# Minibinder design against a Tasmanian devil galectin

A phenylalanine in the last strand of this galectin from Sarcophilus harrisii lies at the centre of the site, where two strands of a 74-residue minibinder pair with the target's own. All structures and binding effects described here are predicted by computation, and none has been measured.

Target sequence: MMPGMTLKLKGKITDDSDGFVINLGHSPKDIVLHFNPRFEEDVIVCNSQVCGKWQKEYRDDHLCFEPGDEIKLLVTFDEDEFQVKLPDGYQVTFPNRESCCHISYCCVKGGFSLTAFKLE

Starting binder: GEDIEQVGRIIIRFDYSENSLEMLFRDTSPRPRKSLSLEAQLPHIEEENGRRFLVIRFRLNGGEFHTVRLPLPN

This is the structural model for those sequences.
Amino acid sequence: MMPGMTLKLKGKITDDSDGFVINLGHSPKDIVLHFNPRFEEDVIVCNSQVCGKWQKEYRDDHLCFEPGDEIKLLVTFDEDEFQVKLPDGYQVTFPNRESCCHISYCCVKGGFSLTAFKLE
Amino acid sequence: GEDIEQVGRIIIRFDYSENSLEMLFRDTSPRPRKSLSLEAQLPHIEEENGRRFLVIRFRLNGGEFHTVRLPLPN
């Protein structure tokens, strides 16, 4: 995945979900975007991981979806930042801390049932 | 044009005109699944013996990795 490409994820948040995770990066231990909606805390947490070590958390209180919803998320990035477009059109912004131009790894897990993945 | 591959309940479609990859997760279960996790190496080009392939590696729910190789034209 390169700057200017869009990652589209579609799925259903399970009825009993307490949150889910989208990880983008280079490996399971080298993550440039960790995107973690948390329903109990009513927050979206973003972070990065370098050699298995979590960095400084960013928190965004704009959580516009809930357990049981079917949602679509769009992820884009450039050398400066990641943007995650939420179902209501709000964009969560997180710094591209490495200024990376290539993403080779994706993980989607937690209380989210993925139905479509599109990279274009 | 497009190539379509099926790996179990997953349909993988590459559209050459749009330069896009799509993975569709077919749910044929009579009961809704609680979740479906994906771990993937995103699409990349490998070359073997002068031929180029679009390669995708992924696994579902911590299972075995599947490798899909689509031969590239020219």
């Amino acid at each position: 995945m390169m700057p200017g490409m869009t990652l589209k994820l579609k799925g259903k948040i399970t009825d009993d979900s307490d949150g889910f995770v989208i990880n983008l990066g280079h490996s399971p231990k080298d993550i440039v975007l960790h995107f973690n909606p948390r329903f109990e805390e009513d927050v979206i947490v973003c972070n990065s991981q370098v050699c298995g070590k979590w960095q400084k958390e960013y928190r965004d209180d704009h959580l516009c979806f809930e357990p049981g919803d079917e949602i679509k998320l769009l992820v884009t990035f450039d050398e400066d930042e990641f943007q995650v477009k939420l179902p209501d059109g709000y964009q969560v912004t997180f710094p591209n801390r490495e200024s990376c131009c290539h993403i080779s790894y994706c993980c989607v897990k937690g209380g989210f049932s993925l139905t479509a993945f599109k990279l274009e | 044009g497009e190539d379509i591959e099926q790996v179990g309940r997953i349909i993988i479609r590459f559209d050459y005109s749009e330069n896009s990859l799509e993975m569709l997760f077919r749910d044929t279960s009579p009961r809704p699944r609680k979740s479906l996790s994906l771990e993937a190496q995103l699409p990349h080009i490998e070359e073997e013996n002068g031929r180029r392939f679009l390669v995708i590696r992924f696994r579902l729910n911590g299972g075995e990795f599947h490798t899909v190789r689509l031969p590239l034209p020219n």

That residue is Phe117. In the binder's third strand, Leu21, Met23 and Phe25 form backbone hydrogen bonds with the target's Leu119, Phe117 and Thr115. In the fourth strand and following loop, Leu36, Leu38, Ala40 and Leu42 pair likewise with the target's Phe112, Val108, Cys106 and Ser104. Met23, Leu38 and Leu42 gather around Phe117.

Residues numbered above 100 belong to the target, and the rest to the binder unless stated. Each mutant is compared with its parent, the best design so far.

## D3E and E5Q

This pair is expected to enhance affinity, and the mutant becomes the parent. Both positions lie in the first strand, with no lasting target contact before or after. One mutation lengthens an acidic side chain and the other removes a charge, but the contacts do not explain the gain.

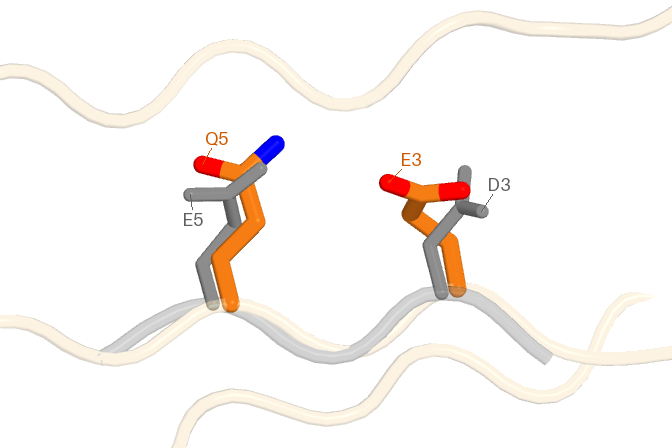
D3E and E5Q, with old side chains gray and new ones orange; target residues, blue in close-ups, are too distant to appear. The close-ups each come from a single predicted structure, whose polar contacts are dashed; the discussion ignores those that don't recur across predictions.

## R9D and E22T

Predicted affinity rises greatly, and both mutations join the parent. Glu22, in the third strand, rests against Lys118, whereas the shorter threonine only grazes it and Phe117. Loop position 9 reverses charge without engaging the target. Elsewhere, the Leu36 backbone gains hydrogen bonds to Ser113 and Leu114. Better strand pairing may underlie the gain, though neither mutation is tested alone.

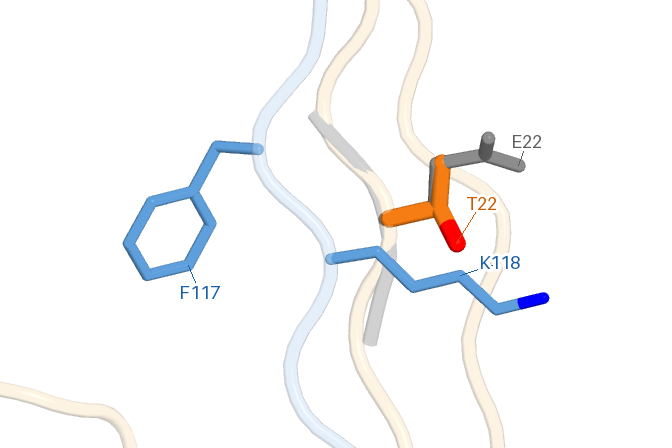
E22T beside the target's Phe117 and Lys118.

## L36I and L38M

Affinity is expected to stay about the same, so the parent stands. Both fourth-strand positions keep their backbone hydrogen bonds, and Met38 meets Leu114 and Phe117 as leucine does. These conservative hydrophobic exchanges appear to be tolerated.

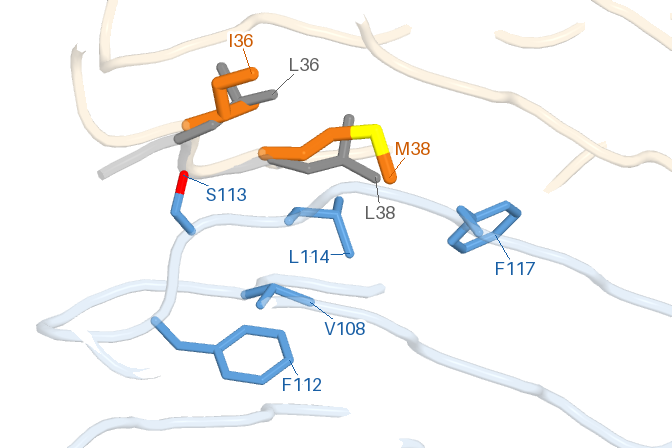
L36I and L38M with the target's Val108, Ser113, Leu114 and Phe117.

## S20Y and S35T

These mutations leave predicted affinity essentially unchanged and are not kept. Tyr20, in the third strand, lies against Glu120 as serine does. Loop residue Thr35 settles against Gly111 and Phe112, where serine only skims the surface, but the closer fit brings no evident benefit.

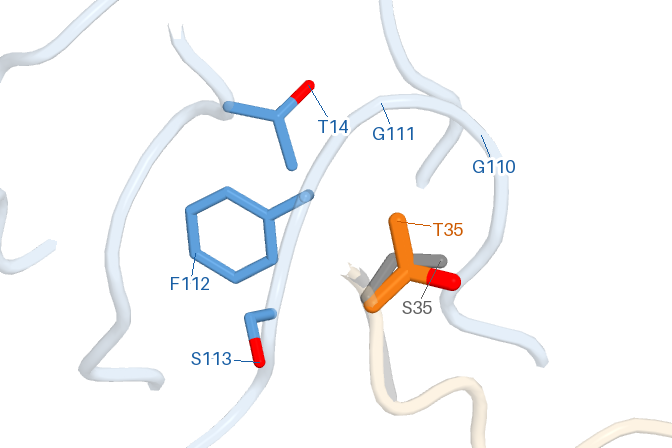
S35T near the target's Thr14 and Gly110 through Ser113.

## T22V and P43V

This mutant is expected to reduce affinity sharply. Val22 leans on Lys118, and Gln41 gains hydrogen bonds to the backbone of the target's His26 and Ser104, but Val43 loses proline's contact with Leu119. Losing that contact, or proline's restraint on the loop, may outweigh the additions.

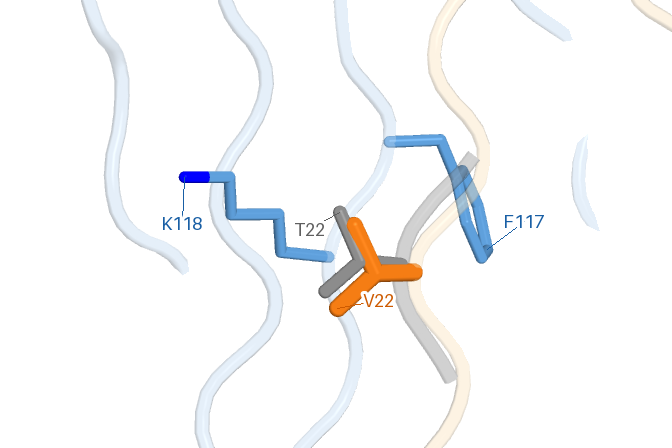
T22V next to the target's Phe117 and Lys118.

## L21Q and A40Y

A large loss of affinity is predicted. Both positions keep their backbone pairing, and Tyr40 now reaches Phe117. Leu42, however, leaves Cys106 and Phe117 for the target's Met1 and Leu119, suggesting that the bulky ring displaces it. A polar side chain at position 21 may add to the cost.

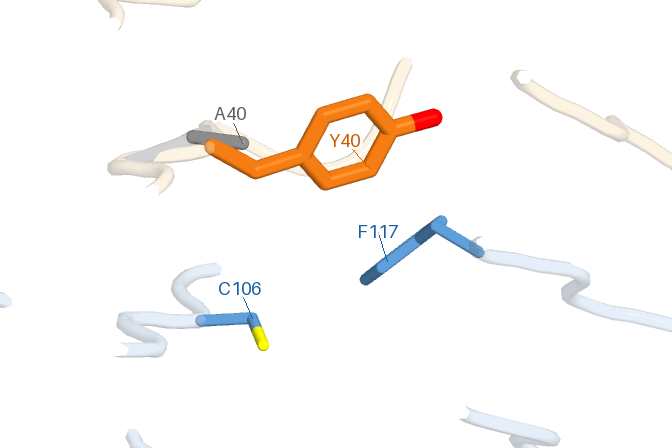
A40Y with the target's Cys106 and Phe117.

## L38I and L42Y

Together these are expected to reduce affinity. Ile38 keeps leucine's contacts and also presses against Val108. Tyr42 holds on to Ser104 but trades Ile103, Tyr105, Cys106 and Phe117 for the target's Met1, Met5 and Leu119. Tyrosine may be too large for the space leucine fills.

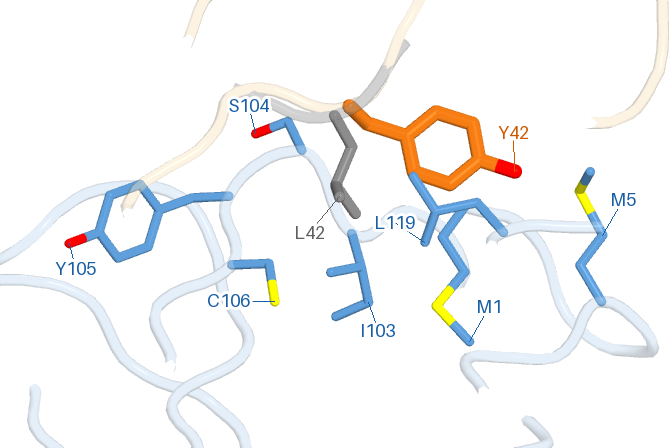
L42Y among the target's Met1, Met5, Ile103 through Cys106, and Leu119.

## S20Q and Q41H

Predicted affinity falls with this pair. Gln20 stays against Glu120, while His41, in the fourth strand, brushes Ser104 as glutamine does and lightly meets Tyr105. Leu36 even gains a backbone hydrogen bond with Phe112, so the contacts leave the decline unexplained.

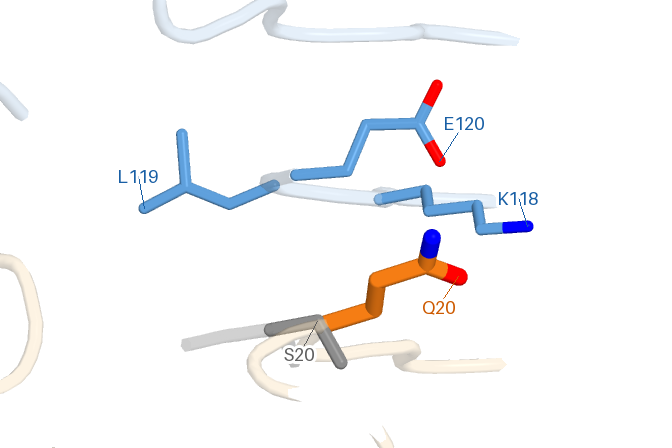
S20Q alongside the target's Lys118, Leu119 and Glu120.

## S17T and T22E

No appreciable change in affinity is expected, and the parent is retained. Position 17, in the second strand, makes no sustained target contact as either residue. Restoring Glu22 renews the contact with Lys118 at no apparent cost, which hints that the earlier gain from R9D and E22T does not depend on threonine.

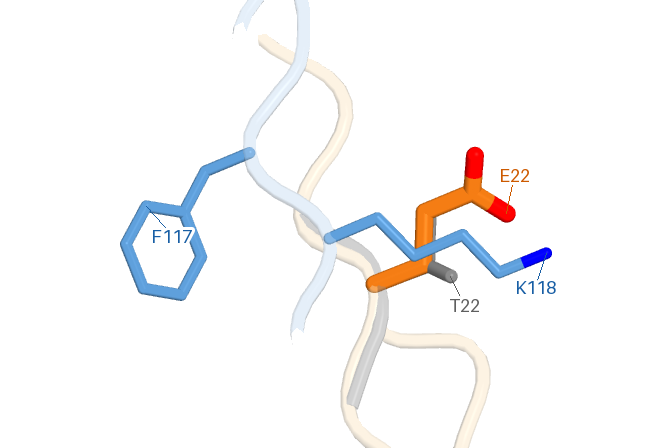
T22E beside the target's Phe117 and Lys118.

## M23R and L24H

These third-strand mutations are expected to reduce affinity greatly. Arg23 keeps methionine's backbone bond and contact with Phe117, but brings a charge into a hydrophobic cluster, and Leu42 shifts from Phe117 to Leu119. His24 loosens leucine's contact with Ala116. Either mutation could be responsible.

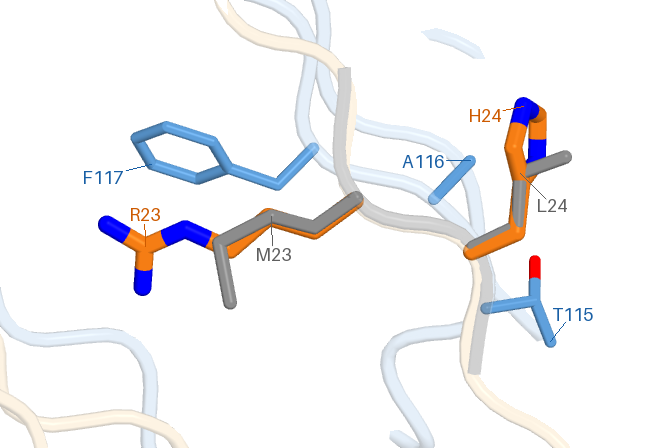
M23R and L24H opposite the target's Thr115, Ala116 and Phe117.

## M23R and L24V

Predicted affinity again drops steeply. Arg23 still lies against Phe117, while the short Val24 gives up Ala116 and only grazes Thr115. The shared arginine is a likely cause, but both mutants also weaken the Ala116 contact, so the effects cannot be separated.

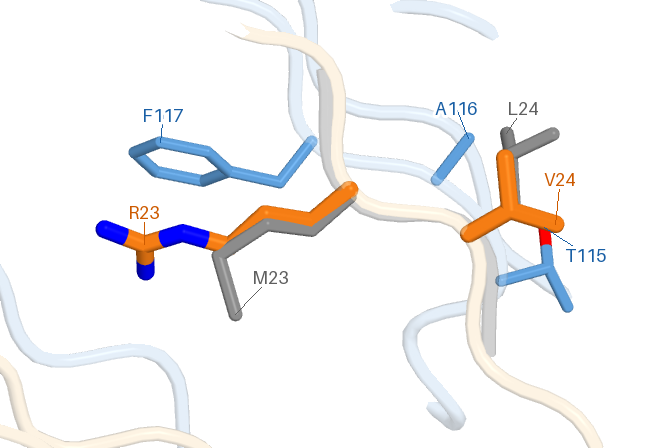
M23R and L24V with the target's Thr115, Ala116 and Phe117.

## L21V and E39F

Much lower affinity is expected here. Val21 preserves the backbone bond with Leu119. In the fourth strand, Glu39 hydrogen-bonds to Tyr105 and rests against it and Cys107; phenylalanine, with no polar group, retains only Cys107. Leu36 also loses its bonds to Ser113 and Leu114, and Glu18 approaches the like-charged Glu120. Any of these changes could contribute.

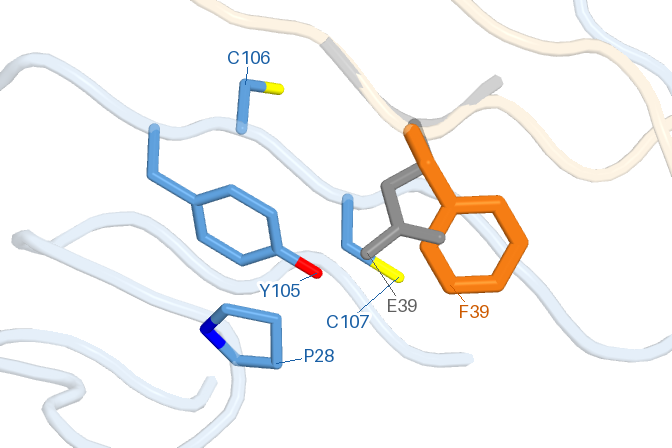
E39F near the target's Pro28, Tyr105, Cys106 and Cys107.

## T22E and S35V

This combination is expected to reduce affinity substantially. Glu22 regains Lys118, and Val35 only skims Phe112 and Ser113. Meanwhile Leu24 loses Ala116, and Glu18 nears Glu120. Because T22E is tolerated alongside S17T, suspicion falls on Val35, which lacks the hydroxyl of serine and threonine, or on the combination.

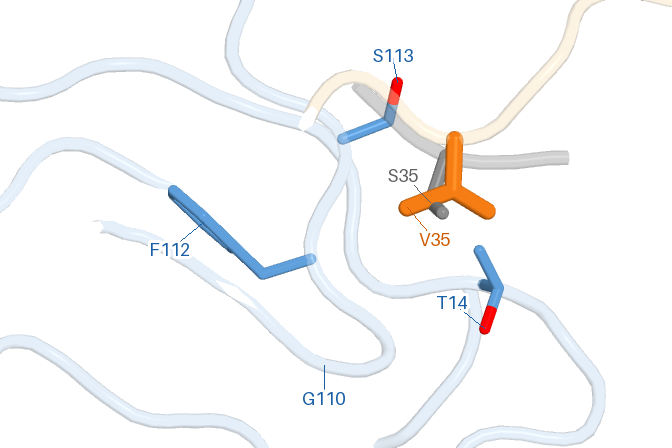
S35V with the target's Thr14, Gly110, Phe112 and Ser113.

## L36Q and L42Q

The prediction is a severe loss of affinity. Gln36 engages Ser113, but its backbone pairs with Gly110 in place of Leu114. Gln42 keeps only Ser104 from leucine's broad set of neighbours, and Pro43 loses Leu119. A polar amide probably substitutes poorly for leucine on the hydrophobic surface around Phe117, although the altered pairing may also matter.

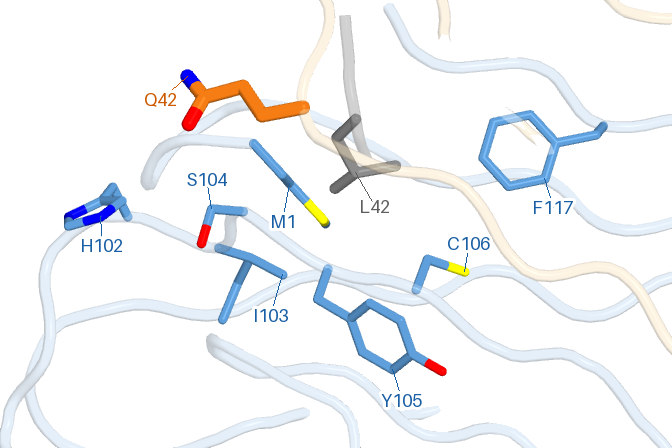
L42Q amid the target's Met1, His102 through Cys106, and Phe117.

## L36S and S37V

These fourth-strand mutations are expected to reduce affinity. Val37 lies against Lys109 just as serine does. Ser36 hydrogen-bonds to the backbone of Phe112 and Leu114, replacing the bonds made by leucine's main chain. The new bonds may be a poor exchange for regular strand pairing.

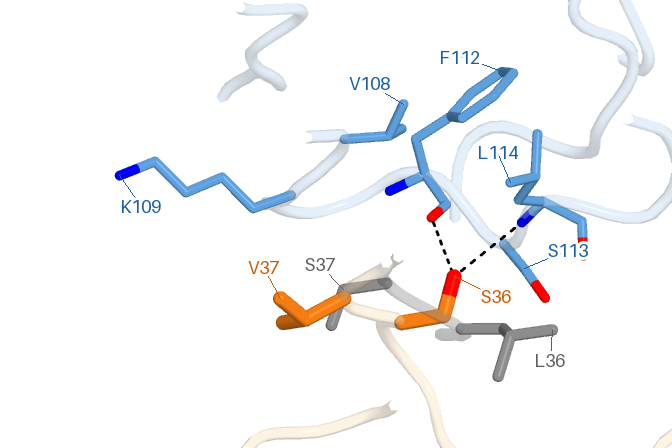
L36S and S37V beside the target's Lys109, Phe112, Ser113 and Leu114.

## L38A and E39V

Affinity is predicted to decline. Ala38 still pairs with Val108 but is too short to reach Leu114 and Phe117. Val39 touches Tyr105 and Cys107 without glutamate's hydrogen bond, and Leu42 loses Tyr105. Both the reduced hydrophobic cover and the missing bond are plausible causes.

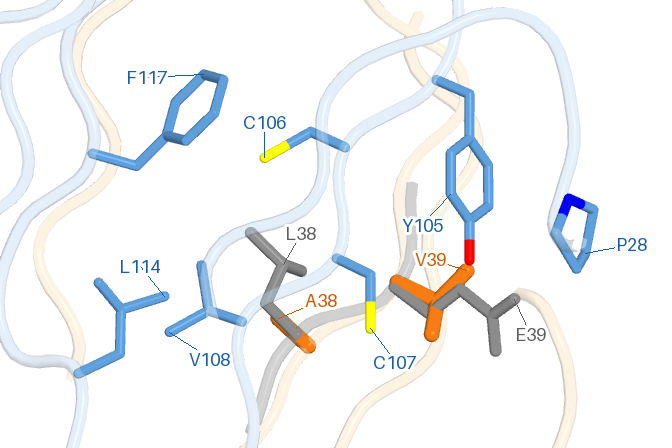
L38A and E39V with the target's Tyr105, Cys107, Val108, Leu114 and Phe117.

## L24Y and P43L

Lower affinity is expected from this mutant. Tyr24 keeps the contact with Ala116, and Leu43 the one with Leu119, so the contacts offer no clear reason. One possibility is that the loop benefits from proline's rigidity, since P43V also occurs in a poorer mutant.

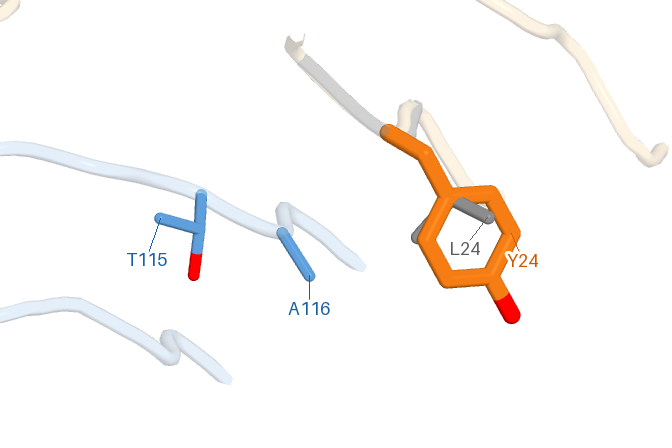
L24Y next to the target's Thr115 and Ala116.

## L21Q and L38H

This pair is expected to reduce affinity by a wide margin. Both positions keep their backbone bonds, and His38 still meets Leu114 and Phe117, though its polar ring probably suits them less well than leucine. Ser20 loses Glu120 and Pro43 loses Leu119, perhaps because Gln21 unsettles that end of the interface.

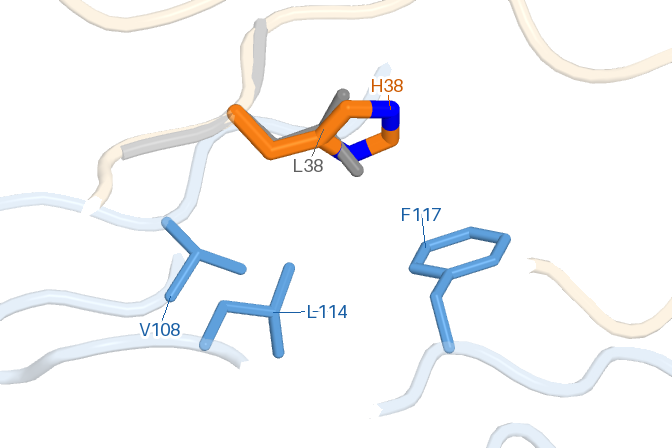
L38H among the target's Val108, Leu114 and Phe117.

## L21W and E39F

Predicted affinity falls far below the parent's. Trp21 keeps its backbone bond and reaches Phe117, Ser35 meets Gly111, and Glu18 gains a salt bridge with Lys118 while nearing Glu120. As in the other E39F mutant, however, position 39 loses Tyr105 and Leu36 loses its bonds to Ser113 and Leu114. The repetition implicates Phe39, but both mutants also replace Leu21.

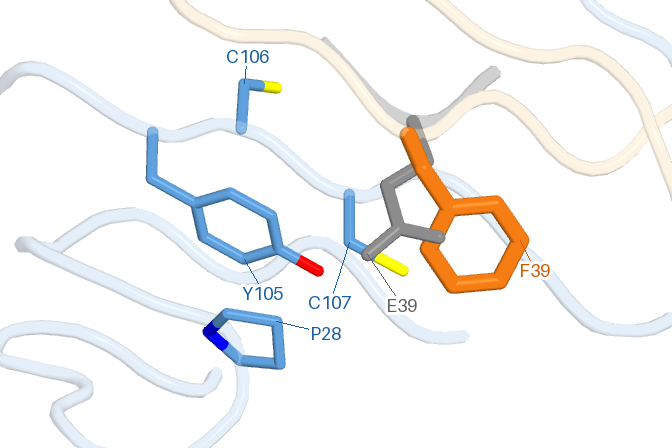
E39F beside the target's Pro28 and Tyr105 through Cys107.

## The final design and what the target favors

The best design carries D3E, E5Q, R9D and E22T, which together are expected to enhance affinity greatly over the start.

Final binder: GEEIQQVGDIIIRFDYSENSLTMLFRDTSPRPRKSLSLEAQLPHIEEENGRRFLVIRFRLNGGEFHTVRLPLPN

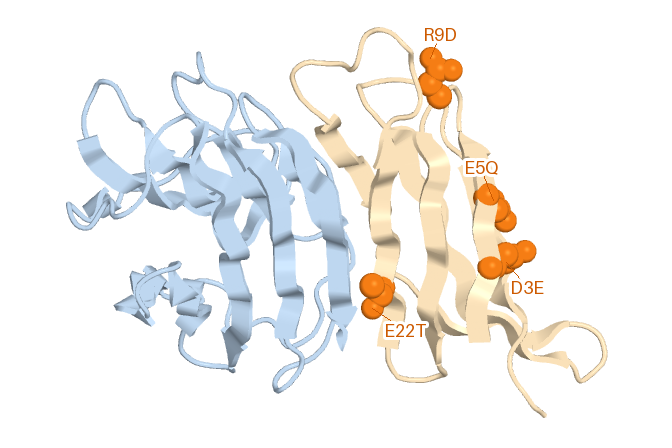
The final complex, with the target pale blue, the binder pale orange and side chains that differ from the start as orange spheres.

The predictions favor a binder that pairs its backbone with the target at positions 21, 23 and 25 and at 36, 38, 40 and 42. Hydrophobic side chains cover the surface between: Met23, Leu38 and Leu42 around Phe117, Phe25 against Leu114 through Ala116, and Leu24 against Ala116. Isoleucine at 36 and methionine at 38 are tolerated together. Around this core, the predictions favor leucine at 21, a small alanine at 40, proline at 43, serine or threonine at 35, and glutamate at 39 to hydrogen-bond with Tyr105.

Because the mutations come in pairs, these preferences are inferences. They argue against charged or polar side chains at 23, 36, 38 and 42, aromatic rings at 39, 40 and 42, and shortening Leu38. An added contact is no assurance of better predicted affinity: the retained mutations all lie away from the interface or at its rim, and leave the side chains clustered around Phe117 unchanged.